Substitutions in a minibinder against a DUF2218 domain-containing protein

The target, a DUF2218 domain-containing protein from Burkholderiales, is represented by this sequence: MKQRKGRVATPDASRWLTRLCLHFSRKIDVTHDAHQGLAHFPWGRCRLHVDGACLCFDCDADDEEGLTQVVYVIDAHVKLFSRKQPLQVEWDTVQSA

The starting binder, of 92 residues, is: SNFFKYLSKEEKIEMFKQIAKVIRENGDEILKKLREQGNDDKADLVELALDLVDFFEDEDELEEFFDEGEIIVEFFLEDLEALQEIIEILNQ

Predicted starting complex, target first:
Amino acid sequence: MKQRKGRVATPDASRWLTRLCLHFSRKIDVTHDAHQGLAHFPWGRCRLHVDGACLCFDCDADDEEGLTQVVYVIDAHVKLFSRKQPLQVEWDTVQSA
Amino acid sequence: SNFFKYLSKEEKIEMFKQIAKVIRENGDEILKKLREQGNDDKADLVELALDLVDFFEDEDELEEFFDEGEIIVEFFLEDLEALQEIIEILNQ
């Protein structure tokens, strides 16, 4: 199991969680409420949760290639969806080594 | 998840641009109607489309987006289909 954690600072963390989860849910299995979500990608999973003014991402996959793909999908969507007020996910250093 | 995946890149780009035109011209009105009806999931999608309308109109950005041929495109095709359904329903 490979894991990666990231976060983005925003006063609208719950709104962003909902937007991302609804978007992903049109293609993959996602469960969510206003404060947490779980997205089941083909290559791994991403748990989303609100922690104050942060939207937090807990990604996991069976291998590094799958984890890289999940992280890429999250990173790319946050960047694209925030064009008007740019946001960037800050990813933690690798902790599962 | 349907007919859109069989379209050429050029046809997909044209569909994004057609949706962008409707969203730019009518998006605020569509959003208001959906919120009044309690259709919050559809309203959230229209709100996203309003935020992305400049991206959807920009042929050069769309060409680059599609040339990267990534899973990201497949997510947006589902959004495009859902947006088209919203527009068709409200035109009835």
């Amino acid at each position: 199991m490979k894991q990666r954690k990231g976060r983005v600072a925003t006063p609208d963390a719950s709104r962003w969680l909902t937007r991302l989860c609804l978007h992903f849910s049109r293609k993959i299995d996602v469960t969510h409420d206003a404060h947490q979500g779980l997205a089941h990608f083909p290559w791994g999973r991403c748990r989303l949760h609100v922690d104050g003014a942060c939207l937090c991402f807990d990604c996991d996959a069976d291998d590094e290639e799958g984890l890289t793909q999940v992280v890429y999908v999250i990173d790319a969507h946050v960047k694209l969806f925030s064009r008007k007020q740019p946001l960037q996910v800050e990813w933690d250093t690798v902790q599962s080594a | 998840s349907n007919f859109f995946k069989y379209l050429s890149k050029e046809e997909k780009i044209e569909m994004f641009k057609q949706i962008a035109k409707v969203i730019r011209e009518n998006g605020d009105e569509i959003l208001k109607k959906l919120r009044e009806q309690g259709n919050d999931d559809k309203a959230d999608l229209v709100e996203l489309a309003l935020d992305l309308v400049d991206f959807f109109e920009d042929e050069d950005e769309l060409e680059e987006f599609f040339d990267e041929g990534e899973i990201i495109v497949e997510f947006f095709l589902e959004d495009l289909e859902a947006l088209q359904e919203i527009i068709e329903i409200l035109n009835q």

The target's site is mostly helical. One stretch contributes R19, L22, H23, F24, R26 and K27, and another Q69, Y72, V73, A76, H77, L80 and F81, with strand residue F41 and loop residues I28, W43, R83 and K84 alongside. The binder meets this mix of nonpolar and basic side chains chiefly through helices 2 and 4.

All structures and outcomes here are computed, and none is measured in a laboratory. Each trial modifies the incumbent, the best design so far, and is compared with it. Substitutions always refer to the binder.

Trial 1 combines D41F, in helix 2, with F76G, in helix 4. D41 rests against target L22, and F76 against target H23, L80 and F81. Carrying both, the binder is predicted to be greatly impaired in binding, and no reliable complex emerges. Glycine removes a large nonpolar surface and tends to destabilize helices, a plausible cause, although D41F may contribute.

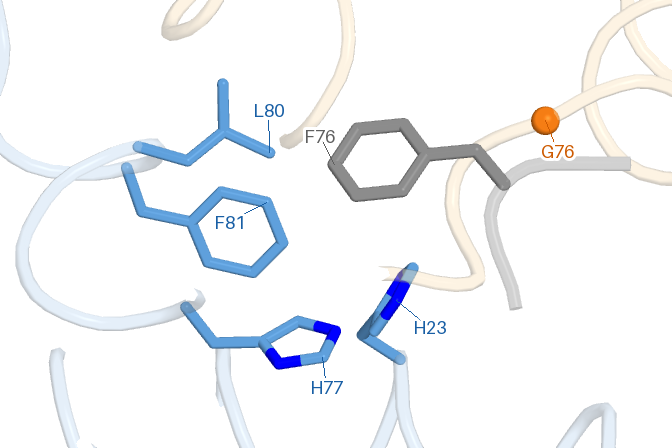
F76G is shown beside target H23, H77, L80 and F81, with the old side chain in gray, the new residue in orange and target residues in blue. These views use one predicted model apiece and draw its polar contacts as dashes; the description keeps to bonds found in a majority of the models.

Trial 2 pairs D51V with E74W. D51, in helix 2, forms salt bridges with target R15 and R19, and E74, in helix 4, forms one with target K27. Predicted affinity following these substitutions turns out far lower, with the binder's placement uncertain. Replacing acids with hydrophobic residues beside a basic surface may be costly, but the two effects cannot be separated.

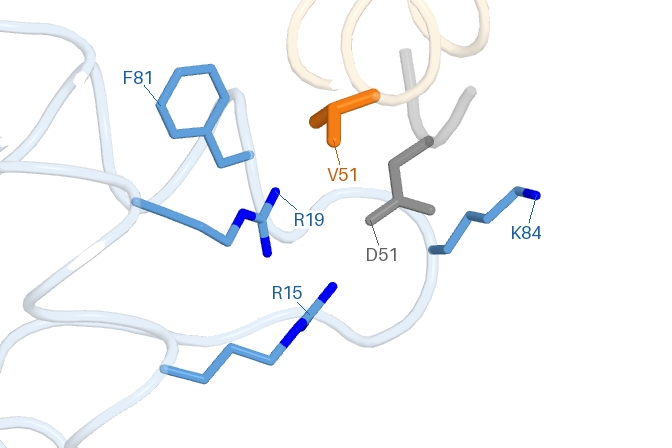
D51V is shown with target R15, R19, F81 and K84.

Trial 3 introduces L48D and L50K in helix 2. L48 lies against target R19 and F81, while L50 only grazes target K84. With this pair, the binder appears in the model to bind much less tightly and has no dependable position. Either a carboxylate against the F81 ring or a positive charge near K84 could be responsible.

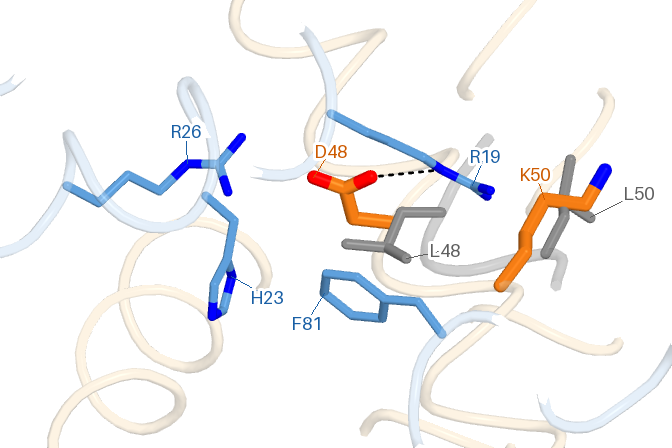
L48D and L50K are shown with target R19, H23, R26 and F81.

Trial 4 makes G69Q, at a loop glycine with no persistent target contact. After this substitution, the computed affinity is higher, and the variant becomes the incumbent. The glutamine only brushes target Y72 and A76. Elsewhere, binder F65 now meets target L80 and binder I71 meets target Q69, while binder D51 loses its salt bridge to target R15. The benefit may be indirect, with a less flexible loop seating its neighbors better.

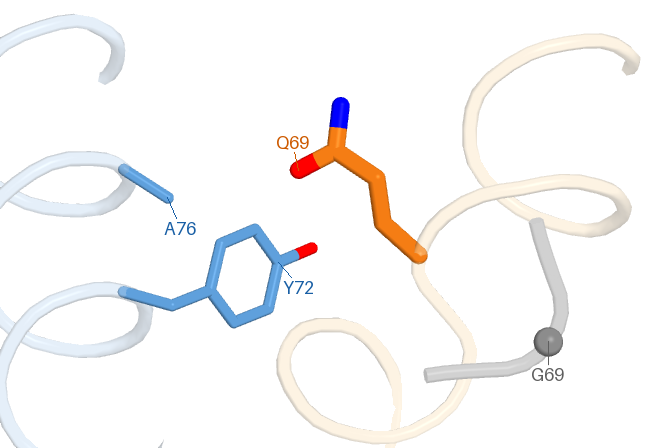
G69Q is shown near target Y72 and A76, with the old binder laid onto the new pose.

Trial 5 combines I72L and F75L in helix 4. I72 touches target Y72, V73, A76 and H77, and F75 sits among target H23, F24, K27, I28, F41 and H77. If given both leucines, the binder is expected to bind worse. L72 loses V73, and L75 loses I28, F41 and H77, though binder Q69 gains a hydrogen bond to target Q69. Leucine probably underfills the pocket around position 75, but I72L may share the cost.

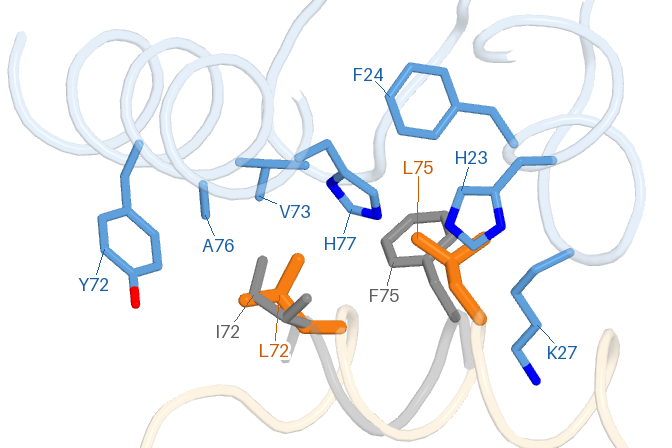
F75L and I72L are shown with target H23, F24, K27, Y72, V73, A76 and H77.

Trial 6 pairs F55M with F75I. F55, in helix 2, leans on target L80 and R83, and F75 occupies the pocket just described. Carrying these, the binder is predicted to be severely impaired relative to the incumbent. M55 keeps its partners, whereas I75 no longer reaches target I28, F41 or H77, and binder I71 and I72 also lose contacts. This suggests that a shorter, branched side chain replaces the ring poorly, although F75I is not tested alone.

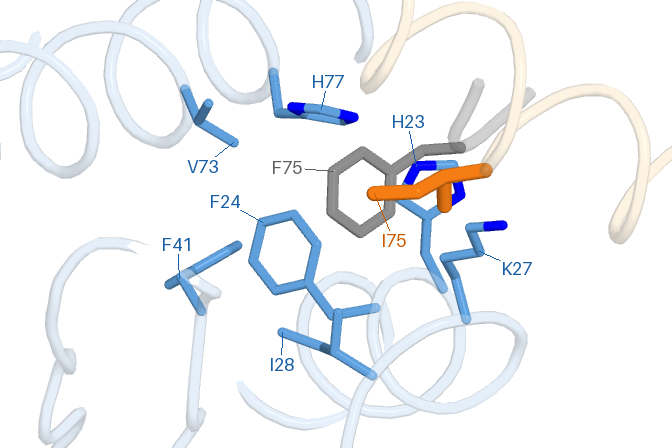
F75I is shown with target H23, F24, K27, I28, F41, V73 and H77.

Trial 7 makes I72V, shortening the residue that contacts target Y72, V73, A76 and H77. Modelled affinity turns out essentially unchanged, and isoleucine is retained. Valine keeps Y72 and H77, so the contacts with V73 and A76 seem to add little.

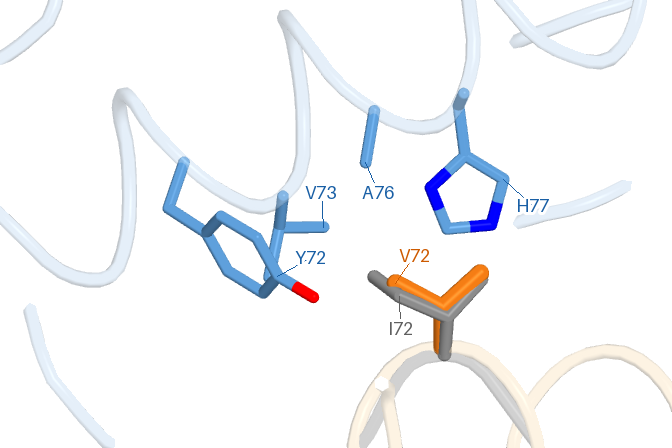
I72V is shown with target Y72, V73, A76 and H77.

Trial 8 combines D54F, at a helix 2 position without lasting target contact, with F75H, in the pocket lined by target F24, I28 and F41. With both, the binder is predicted to bind far less tightly, and its placement is unresolved. Histidine is aromatic but smaller and more polar, which may suit this pocket badly. An effect of D54F cannot be excluded.

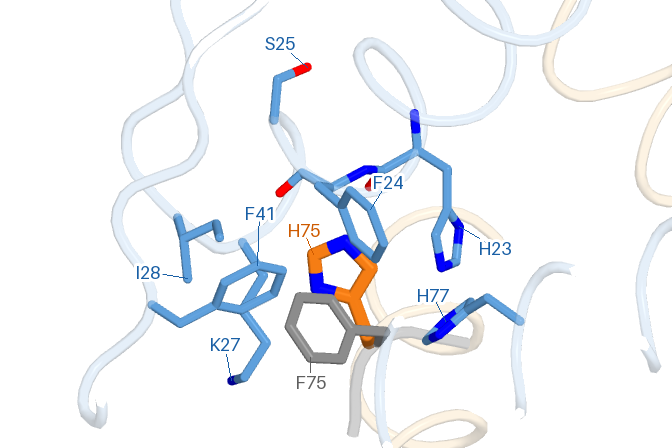
F75H is shown with target H23, F24, K27, I28, F41 and H77, with the variant laid onto the earlier design's pose.

Trial 9 makes F55Y, adding a hydroxyl to the ring beside target L80 and R83. After this substitution, the predicted affinity is about the same, and the incumbent stands. Tyrosine keeps both contacts, and binder L52 gains one with target L80. The hydroxyl seems to be accommodated without benefit.

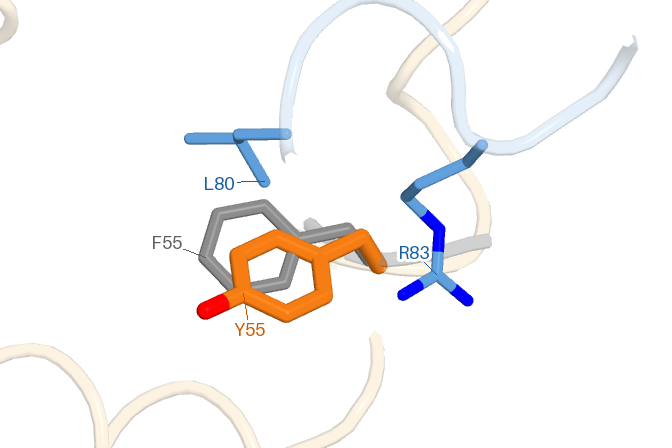
F55Y is shown with target L80 and R83.

Trial 10 makes E74K, reversing the charge of a residue that lies against target K27. If given this lysine, the binder is expected to bind much as before, so E74 stays. K74 still touches K27, although binder E47 loses a salt bridge to target R15 and binder F75 loses contact with target H23. A negative charge is apparently unnecessary here.

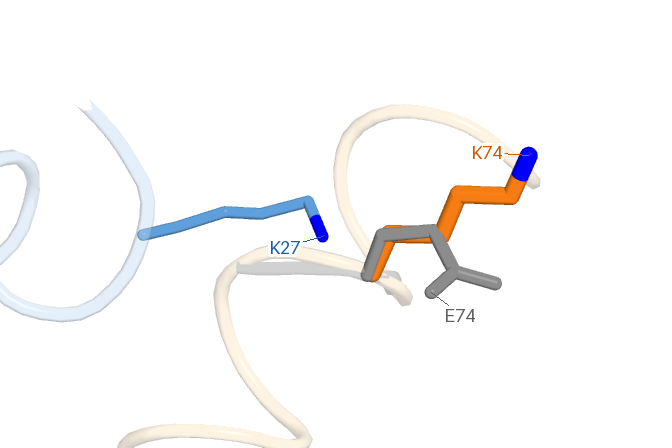
E74K is shown with target K27.

Trial 11 makes F55V, removing the ring next to target L80 and R83. Carrying valine, the binder is effectively unchanged in predicted binding, and the substitution is not adopted. V55 touches only R83, while binder L52 picks up target L80 and may compensate. Position 55 therefore seems not to need an aromatic residue.

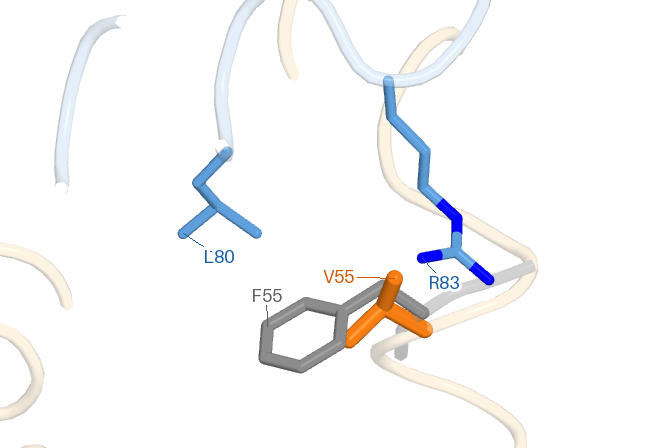
F55V is shown with target L80 and R83.

Trial 12 pairs L48A with E78Y. L48 contacts target R19 and F81, and E78, in helix 4, contacts target R26 and K27. Computed affinity following these substitutions turns out higher, and both pass into the new incumbent. Each new residue keeps its predecessor's partners. Binder D44 gains a salt bridge to target R19, and binder E47 switches to R19 from R15, while binder E74 largely withdraws from target K27. Alanine may give R19 room to reach the acids, and tyrosine may offer a broad face to the long basic side chains, but neither can be credited alone.

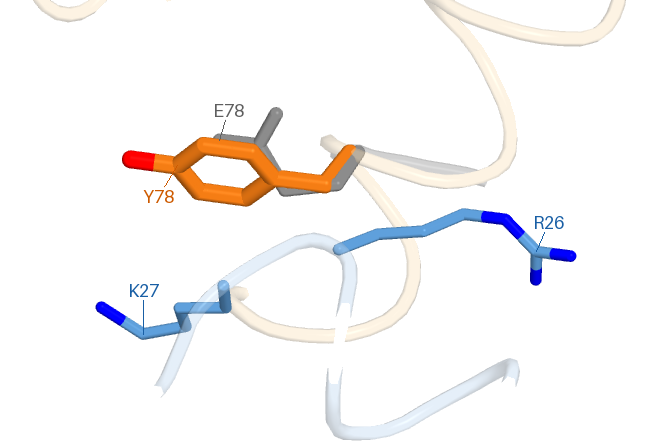
E78Y is shown with target R26 and K27.

Trial 13 makes E74L, at a residue that now only skims target K27. With leucine, the binder appears in the prediction to bind much less tightly, and no trustworthy complex forms. So slight a contact does not explain this. Since lysine was tolerated in the previous incumbent and the tryptophan variant fared badly, the position may need a polar side chain of either charge.

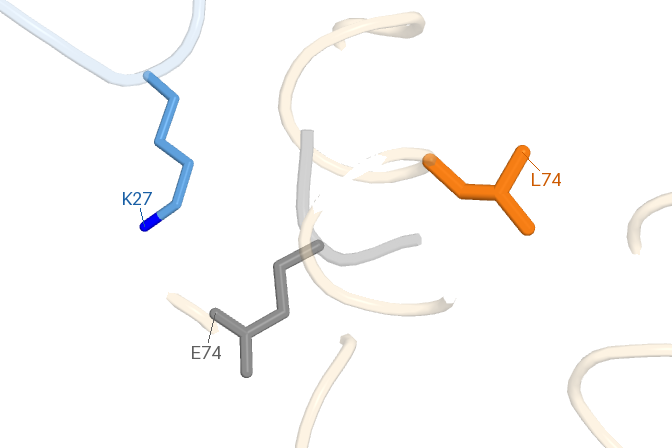
E74L is shown with target K27, with the variant laid onto the earlier design's pose.

Trial 14 repeats I72V in the new incumbent, where I72 still touches target Y72, V73, A76 and H77. After the substitution, modelled affinity is about the same, and I72 remains. Valine again gives up V73 and A76, and binder L50 loses a backbone hydrogen bond to target K84. These contacts seem dispensable.

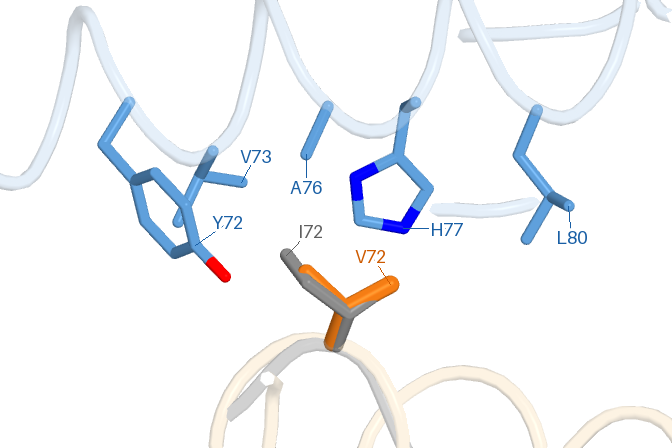
I72V is shown with target Y72, V73, A76, H77 and L80.

Trial 15 makes F75R alone, replacing the ring that reaches target F24, I28 and F41. If given arginine, the binder is expected to bind far worse, with no well-defined position on the target. A positive charge in a largely nonpolar pocket bordered by target K27 is probably unfavorable. Every tested replacement of F75 is consistent with a need for a large hydrophobic ring.

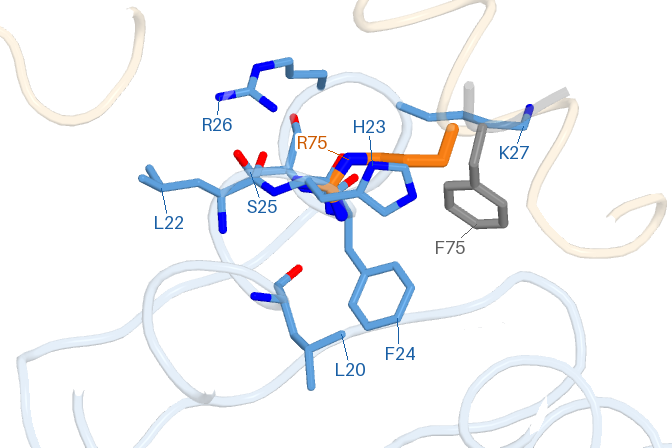
F75R is shown with target H23, F24, R26 and K27, with the variant laid onto the earlier design's pose.

Trial 16 combines I72V with L80I, both in helix 4. I72 contacts target Y72, V73, A76 and H77, while binder L80 makes no regular target contact. Carrying both, the binder is roughly unchanged in predicted binding, and neither is kept. V72 retains Y72 and H77, and I80 stays clear of the target. Binder D44 and E47 lose their salt bridges to target R19, which argues against those bridges alone explaining the gain in trial 12.

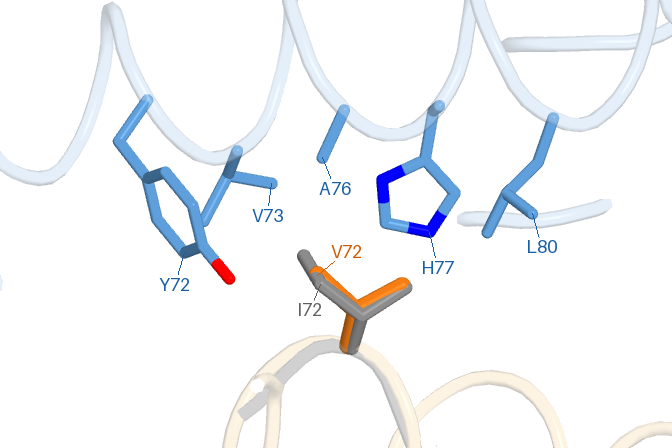
I72V is shown with target Y72, V73, A76, H77 and L80.

Trial 17 makes D79R in helix 4. D79 forms a hydrogen bond with target H23 and a salt bridge with target R26. Predicted affinity following this substitution turns out far lower, and the complex cannot be modelled reliably. Arginine likely disrupts both interactions and brings a bulky positive group up against R26.

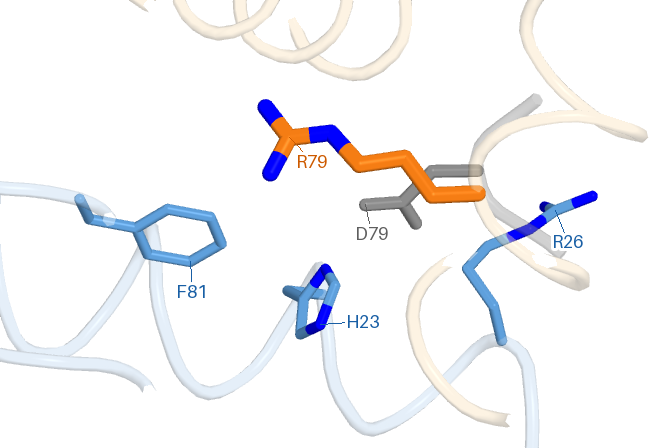
D79R is shown with target H23, R26 and F81.

Trial 18 pairs L52A with A82T. L52, in helix 2, nestles against target L80, F81 and R83, while A82, in helix 4, only grazes target R26. With both, the binder is predicted to bind much less tightly, and its placement is again uncertain. Alanine may leave a gap over the nonpolar patch, though threonine, a poorer helix former, could also contribute.

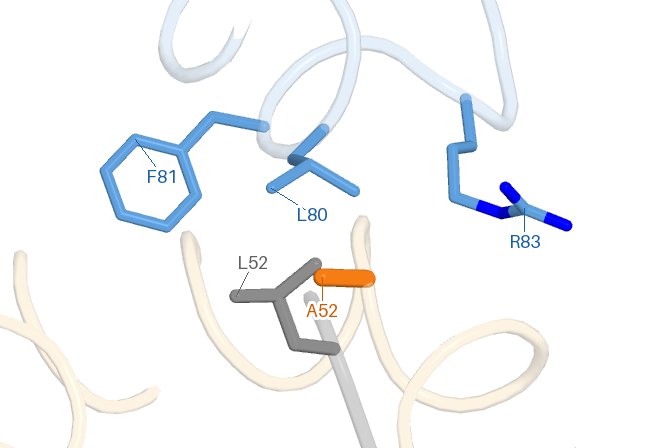
L52A is shown with target L80, F81 and R83.

The best design overall comes from trial 12 and carries L48A, G69Q and E78Y. It has a confidently modelled interface and is predicted to bind far better than the starting design. Its sequence is: SNFFKYLSKEEKIEMFKQIAKVIRENGDEILKKLREQGNDDKADLVEAALDLVDFFEDEDELEEFFDEQEIIVEFFLYDLEALQEIIEILNQ

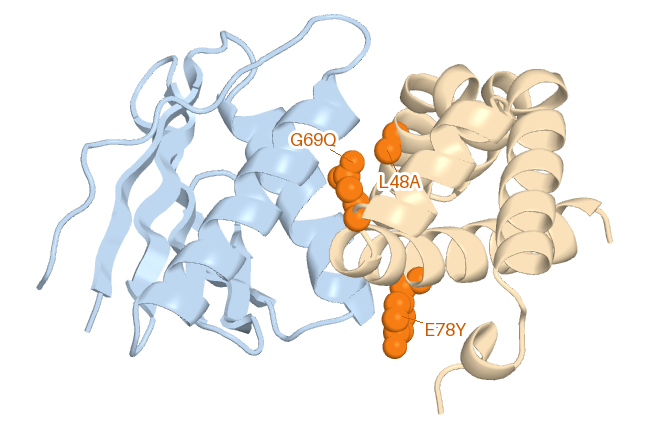
The final complex is shown with the target in pale blue, the binder in pale orange and the side chains that differ from the start as orange spheres.

Against this target, the predictions favor a hydrophobic center flanked by acids. The clearest preferences are phenylalanine at binder position 75, in the pocket of target F24, I28 and F41, and aspartate at 79, facing target H23 and R26. They also favor keeping binder F76 and L52 over target L80 and F81, and binder D51 beside target R19, although that evidence comes only from paired substitutions. Glutamine is preferred to glycine at binder position 69, and alanine at 48 with tyrosine at 78 is favored as a pair.

Binder position 55 tolerates phenylalanine, tyrosine or valine, position 72 isoleucine or valine, and position 74 glutamate or lysine. The predictions disfavor smaller or polar residues at 75, arginine at 79 and hydrophobic residues at 74, and, less certainly, an acid at 48 or loss of bulk at 52 or 76.